Side-chain replacements in a minibinder for a Breoghania receiver domain

The target was a response regulator receiver domain-containing protein from Breoghania, and the sequence used may represent one domain of it.

Target sequence: MLPKSREAMYQNRVMVVDDDEDDIYLMKKALARLQESARVNLDLTFVLSGSDALGEIDRGLQDNTLPDKIFLDLNMPGVNGLDVLHHCMVQEILDKVDVVVITTASDPDTRRAALASGARSVCVKPNSLQEMSELISRLLDVN

The starting design was a minibinder of 65 residues: GKEALEAEAATLSVILAGLYDTYMEMKRLHKEGKGVSKEEVKAQRNIFKAFHERKIAVLNMIKAL

A model of the two together, with the target as the first chain:
Amino acid sequence: MLPKSREAMYQNRVMVVDDDEDDIYLMKKALARLQESARVNLDLTFVLSGSDALGEIDRGLQDNTLPDKIFLDLNMPGVNGLDVLHHCMVQEILDKVDVVVITTASDPDTRRAALASGARSVCVKPNSLQEMSELISRLLDVN
Amino acid sequence: GKEALEAEAATLSVILAGLYDTYMEMKRLHKEGKGVSKEEVKAQRNIFKAFHERKIAVLNMIKAL
């Protein structure tokens, strides 16, 4: 009988929410690079809409499978990133789920609203694999 | 129709901004011990939650059109 490893019990469940398929692809590549270079196994979920993110959060709450971290784009049609943050806030899960906003441009009022709604931080969305890899390494504490 | 639902979502966004400010102020006052009870904070959260859930429902109706 093999004991369940601490890595399996403490595995980082990471959900990425972004409606832009090119940005999702970039994030997939950066996370794959990080998993290889840091020798970690991440439980990754990629979600292409705010609506689907709400569904995943609700399912995770019910099943005790909430992500440890959410990388969240704000600029999505329909259910937007602030709506997703507000959902996390009203479900009272922000003590369990670290939400990092990654967005293309930082309007100061939008940054303040995200931080006030419980985002751990607000980052400017990188445009290159190298920059995204460096950001993710920092955010996932691979340093 | 779609236009009426979009107007409702926009109205709900304005209402939620005001309710958000009230809720966050009440949380702050409770944390600082300034006369807001835990029950009052919870009541305000439930009001915010109700309007949030209505906005999400409206957005889902728009998507289904």

The site on the target centred on a helical surface bearing D83, H86, H87, M89 and V90. Around it lay the helical residues S51, L54, A116 and S117 and the loop residues G78, V79, N80 and E92. All structures and binding outcomes described here were computed, and none was measured.

On helix 1 of the starting binder, Y20 lay against target M89, A116 and S117, and Y23 also met M89. Helix 2 supplied R45, F48, K49, H52, K55, I56 and L59, which spanned the site from target E92 to G78. This design served as the first lead, and each candidate was made from the current lead and judged against it.

The first candidate, K63→R, left predicted affinity about the same. The lysine, near the end of binder helix 2, had only grazed target S51, and the arginine brushed S49, S51 and D52 just as lightly. Binder I56 also gained contact with target D83, but without evident benefit, and the replacement was not kept.

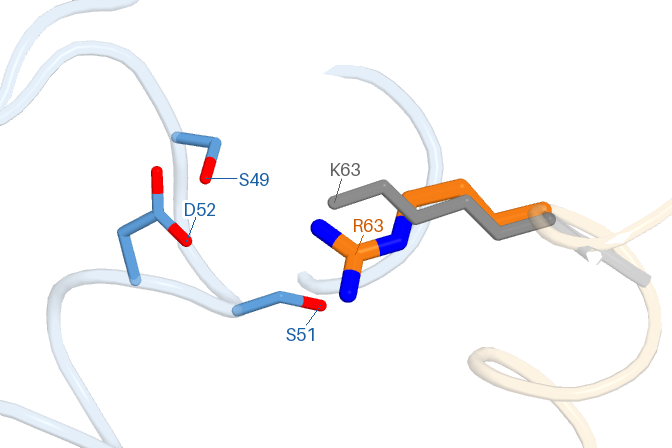
Binder K63→R beside target S49, S51 and D52, with the old side chain in gray, the new one in orange and target residues in blue. Here and below, any dashes link polar atoms that lie close in one sampled model; the text counts only contacts that most of the models share.

With K49→E, predicted affinity decreased sharply. K49 on helix 2 had rested against target V90, and the candidate could not be placed on the target with confidence. Lysine can offer the hydrocarbon part of its side chain to a nonpolar neighbour. Glutamate has less to offer and brings a negative charge to a site that already has acidic residues, so either difference may have contributed.

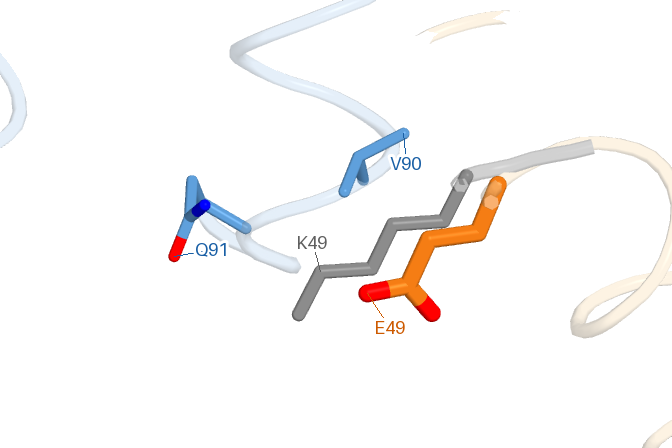
Binder K49→E with target V90 and Q91.

The candidate carrying K63→N was expected to bind about as well as the current lead. Asparagine gave up the faint contact with target S51 and formed no lasting one in its place. Together with the arginine result, this suggested that position 63 contributed little, and the lysine stayed.

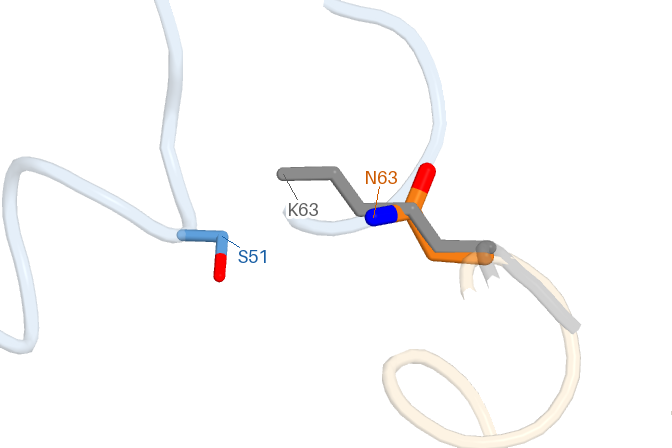
Binder K63→N near target S51.

K55→N gave a candidate expected to be a weaker binder. The helix 2 lysine had formed a salt bridge with target D83, whereas the asparagine variant had no reliable bound arrangement. A short, neutral amide cannot reproduce that charge pairing, which was the likely reason for the decrease.

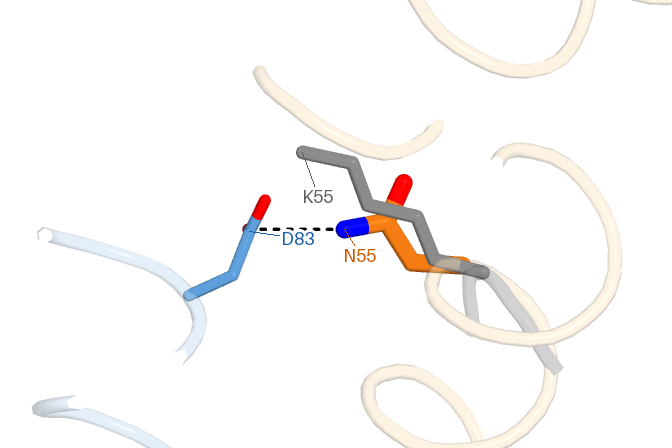
Binder K55→N and target D83.

Predicted affinity was essentially unchanged by N60→K. The asparagine on helix 2 had made only glancing contact with target S51, and the lysine found no steady partner. There appeared to be little to lose or gain at this edge of the interface, so the starting design remained the current lead.

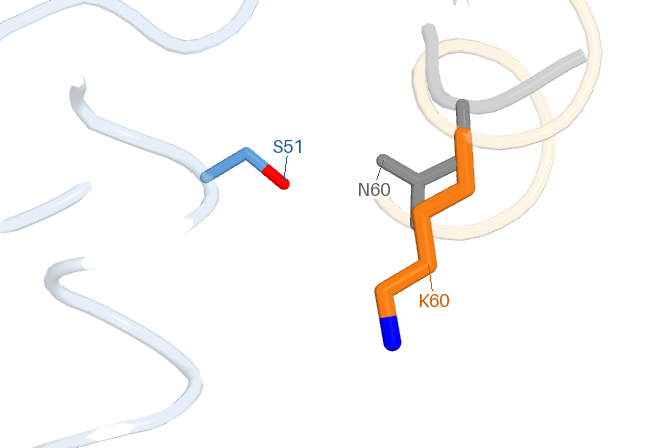
Binder N60→K shown with target S51.

The replacement R45→M decreased predicted affinity. From helix 2, the arginine had lain against target E92, formed a salt bridge with it and donated a hydrogen bond to the backbone of V90. The placement of the methionine variant was uncertain. Methionine is long and flexible but has neither a charge nor a side-chain donor, which suggested that length alone was insufficient.

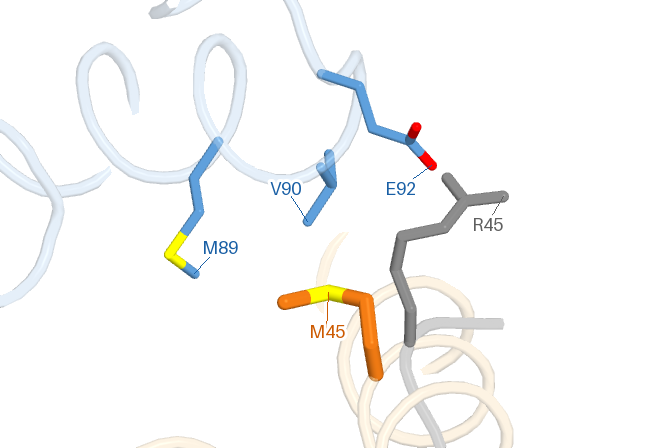
Binder R45→M with target M89, V90 and E92.

R45→I was also expected to give a weaker binder, and again no dependable complex emerged. Isoleucine is branched and nonpolar, unable to replace the arginine's bonds to target E92 and V90. That two differently shaped hydrophobic residues both fell short pointed to the charged end of arginine as the useful feature, and R45 was retained.

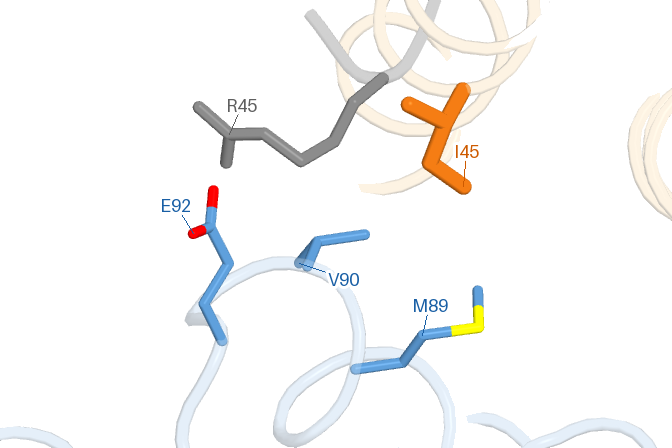
Binder R45→I with target M89, V90 and E92.

With Y20→V, predicted affinity increased greatly. The tyrosine on helix 1 had contacted target M89, A116 and S117 and made hydrogen bonds to the backbone of A116 and S117. Valine surrendered those bonds and settled against H86, M89 and A116, while binder M24 came into contact with target M89. The smaller side chain probably let helix 1 sit more snugly, a benefit that can outweigh hydrogen bonds whose formation requires displacing water. This candidate became the current lead, and V20 was carried forward.

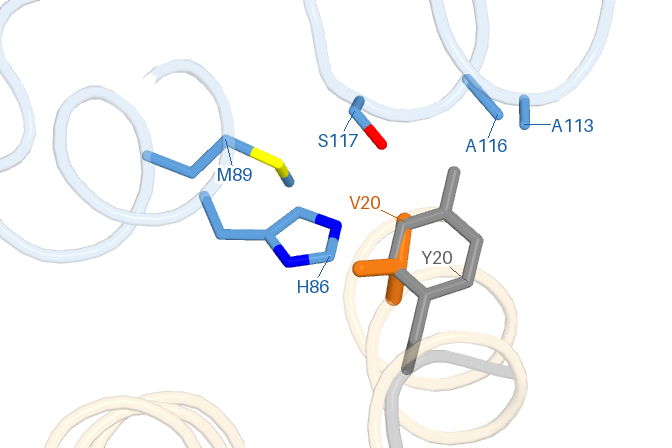
Binder Y20→V among target H86, M89, A113, A116 and S117.

L59→T made no appreciable difference to predicted affinity. Threonine on helix 2 met target loop residues G78 and V79 as leucine had, although binder K55 lost its close packing with target D83. The loop apparently accepted a smaller, partly polar neighbour, but with no gain the current lead kept its leucine.

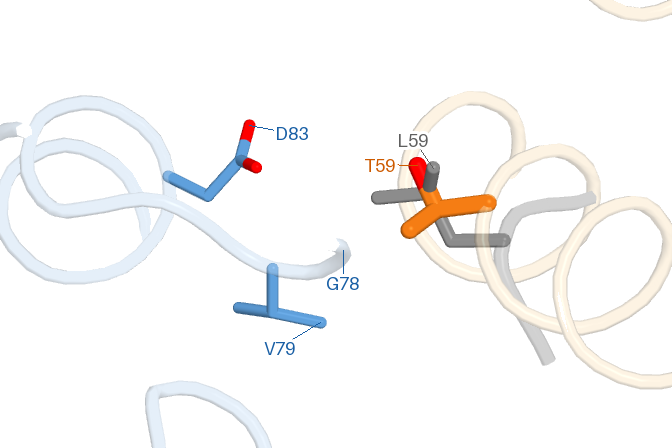
Binder L59→T with target G78, V79 and D83.

The F48→M candidate was expected to be about as strong a binder as the current lead. Phenylalanine on helix 2 had covered target H86, M89 and V90. Methionine held on to M89 and V90 but not H86, and binder R45 gained packing against V90. A flexible hydrophobic chain thus seemed an adequate substitute for the ring, though it was not adopted.

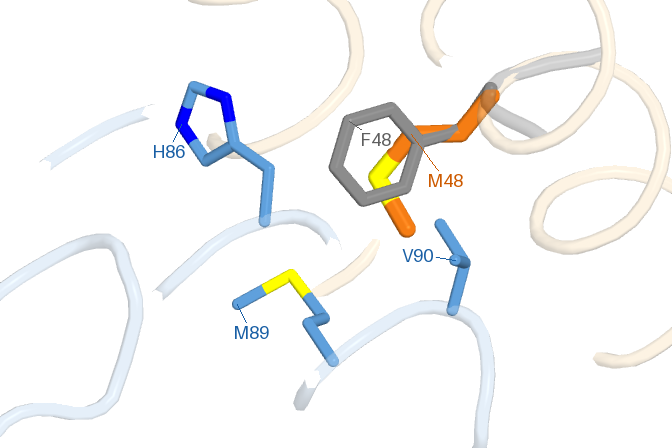
Binder F48→M beside target H86, M89 and V90.

H52→Q caused a large decrease in predicted affinity. The histidine on helix 2 had fitted against target H86, H87 and V90 and formed a hydrogen bond with H87. Glutamine still touched H86, but it bonded to the backbone of D83 and no longer engaged H87 or V90. A hydrogen bond made elsewhere evidently could not make up for the fit and polar pairing of the ring.

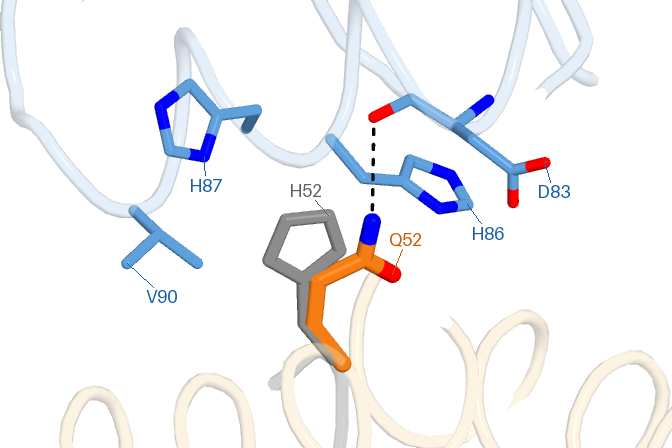
Binder H52→Q among target D83, H86, H87 and V90.

K55→I was expected to produce a much weaker binder. In the current lead, lysine both lay against target D83 and formed a salt bridge with it, while isoleucine scarcely reached that residue. A new contact between binder L16 and target H86 did not compensate. Since polar and nonpolar neutral residues had both lowered predicted affinity here, the long, positively charged side chain was probably what mattered.

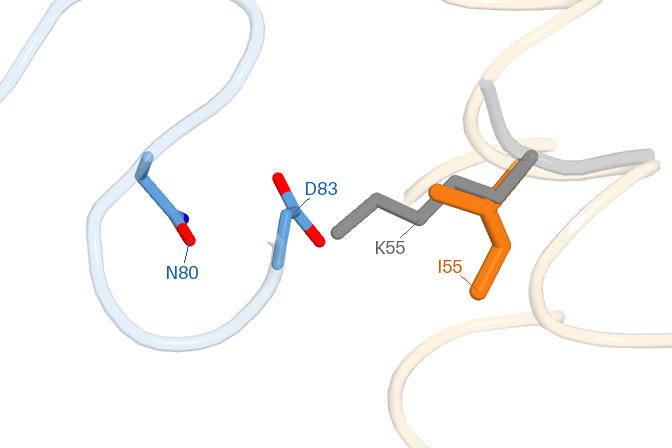
Binder K55→I near target N80 and D83.

Predicted affinity fell steeply with F48→D. Aspartate made only marginal contact with target H86, M89 and V90, the patch that phenylalanine had covered, and binder H52 lost its contact with V90. Binder L16 and R45 gained packing against target H86 and V90 respectively, without rescuing the candidate. A short, charged group is costly to bury and was presumably a poor cover for this largely nonpolar surface.

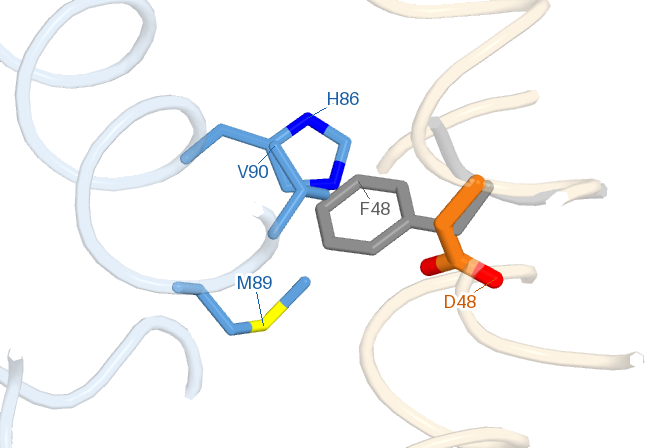
Binder F48→D beside target H86, M89 and V90.

The K42→E candidate was expected to be a stronger binder. The lysine on helix 2 had made no persistent contact with the target, and the glutamate lay near target E92, where like charges would ordinarily repel. The contacts therefore did not explain the increase. The candidate became the current lead, carrying Y20→V + K42→E.

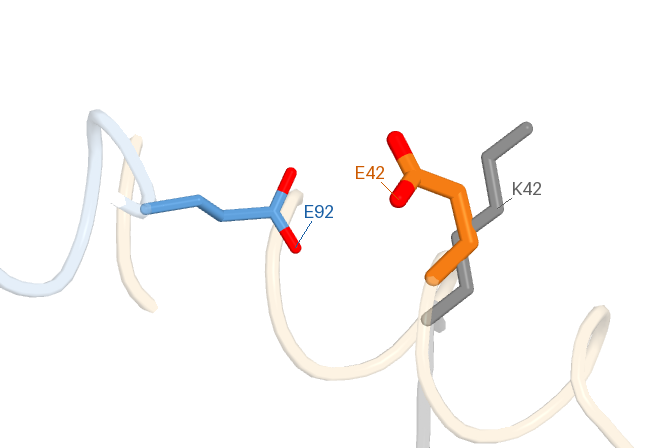
Binder K42→E and target E92.

With H52→L, predicted affinity decreased. Leucine preserved the packing against target H86, H87 and V90 but could not form the hydrogen bond to H87, and binder I56 lost contact with target V79. Read alongside the glutamine result, this suggested that histidine suited the position by supplying both shape and a well-placed polar atom. H52 was retained.

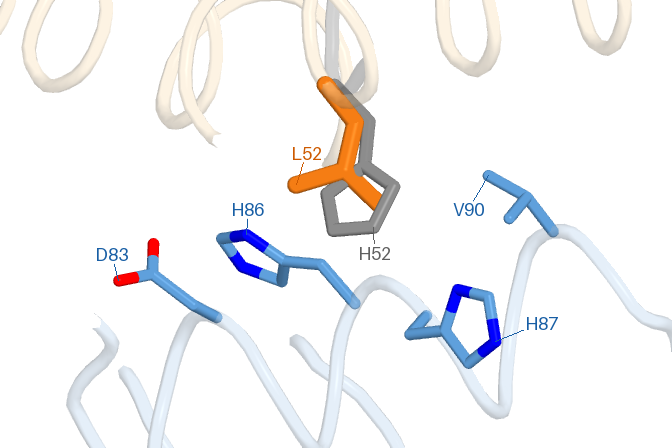
Binder H52→L among target D83, H86, H87 and V90.

F48→Y gave a candidate expected to be a far weaker binder. Tyrosine stayed against target M89 and V90 but lost H86. Methionine had lost the same contact without harm in an earlier lead, so that loss alone was an unlikely explanation. The added hydroxyl may have been hard to accommodate on a rigid ring, or costly to remove from water, although the contacts did not establish either cause.

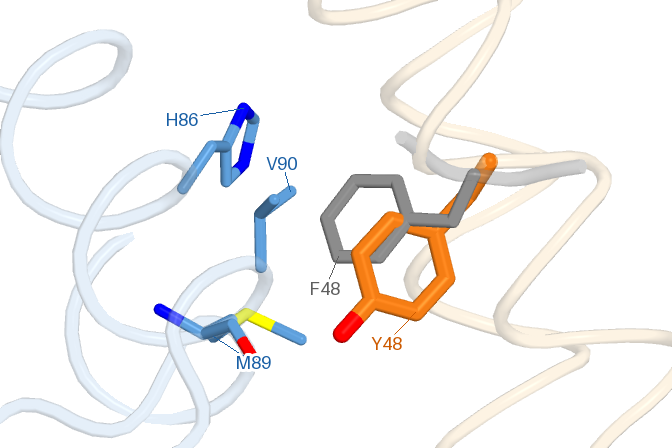
Binder F48→Y beside target H86, M89 and V90.

V20→W decreased predicted affinity greatly. In the current lead, valine touched target H86 and M89. Tryptophan reached these as well as A116 and S117, and formed a hydrogen bond to the A116 backbone, while binder M24 lost contact with target M89. The pattern resembled that of the original tyrosine. Both large aromatic residues may have kept the neighbouring part of helix 1 from settling, despite their own extensive contacts.

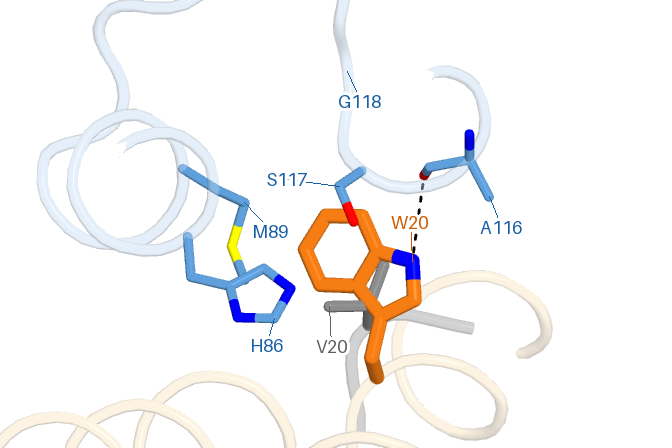
Binder V20→W with target H86, M89, A116, S117 and G118.

With M24→N, predicted affinity increased. The methionine on helix 1 had leaned on target M89, whereas asparagine formed a hydrogen bond to the backbone of target A116, and binder V20 regained contact with A116. A compact amide plausibly satisfied this backbone site without the bulk that tyrosine or tryptophan had brought to position 20. The replacement was kept.

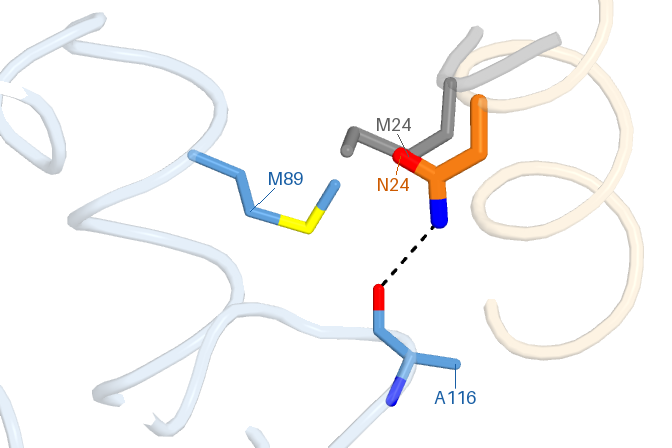
Binder M24→N near target M89 and A116.

The best design overall carried Y20→V + M24→N + K42→E. It was expected to be a much stronger binder than the starting design, and its interface was modelled with confidence.

Final sequence: GKEALEAEAATLSVILAGLVDTYNEMKRLHKEGKGVSKEEVEAQRNIFKAFHERKIAVLNMIKAL

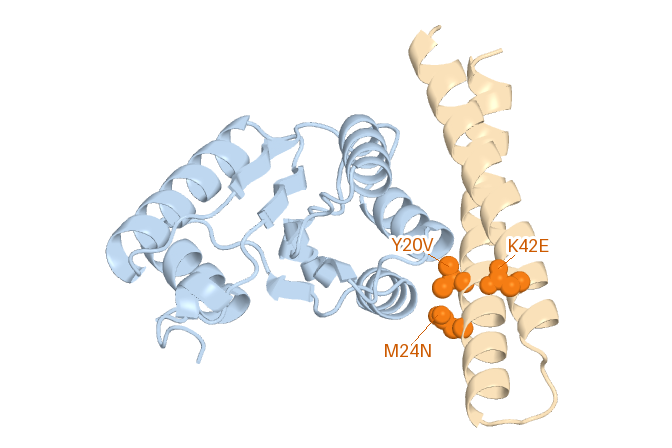
The whole final complex, with the target in pale blue, the binder in pale orange and the side chains that differ from the start as orange spheres.

For this target, the predictions favored a nonpolar centre flanked by charge pairs. At binder position 48, phenylalanine or methionine suited target M89 and V90, while aspartate and tyrosine were strongly disfavored. Position 52 did best with histidine, which combined packing with a hydrogen bond to target H87. On either side, binder R45 and K55 paired with target E92 and D83, and every neutral replacement tried there lowered predicted affinity. Binder K49, against target V90, was much preferred to glutamate.

On helix 1, the predictions favored a small hydrophobic residue at position 20 over a large aromatic one, together with asparagine at position 24 to bond with the backbone of target A116. Glutamate was preferred to lysine at binder position 42 for reasons that remained unclear. Binder Y23 and I56 contributed contacts but were never varied, and positions 59, 60 and 63 tolerated the replacements tried. The changes the predictions most consistently advised against were removing the positive charges that met the target, putting polar groups at position 48, replacing H52 and adding bulk at position 20.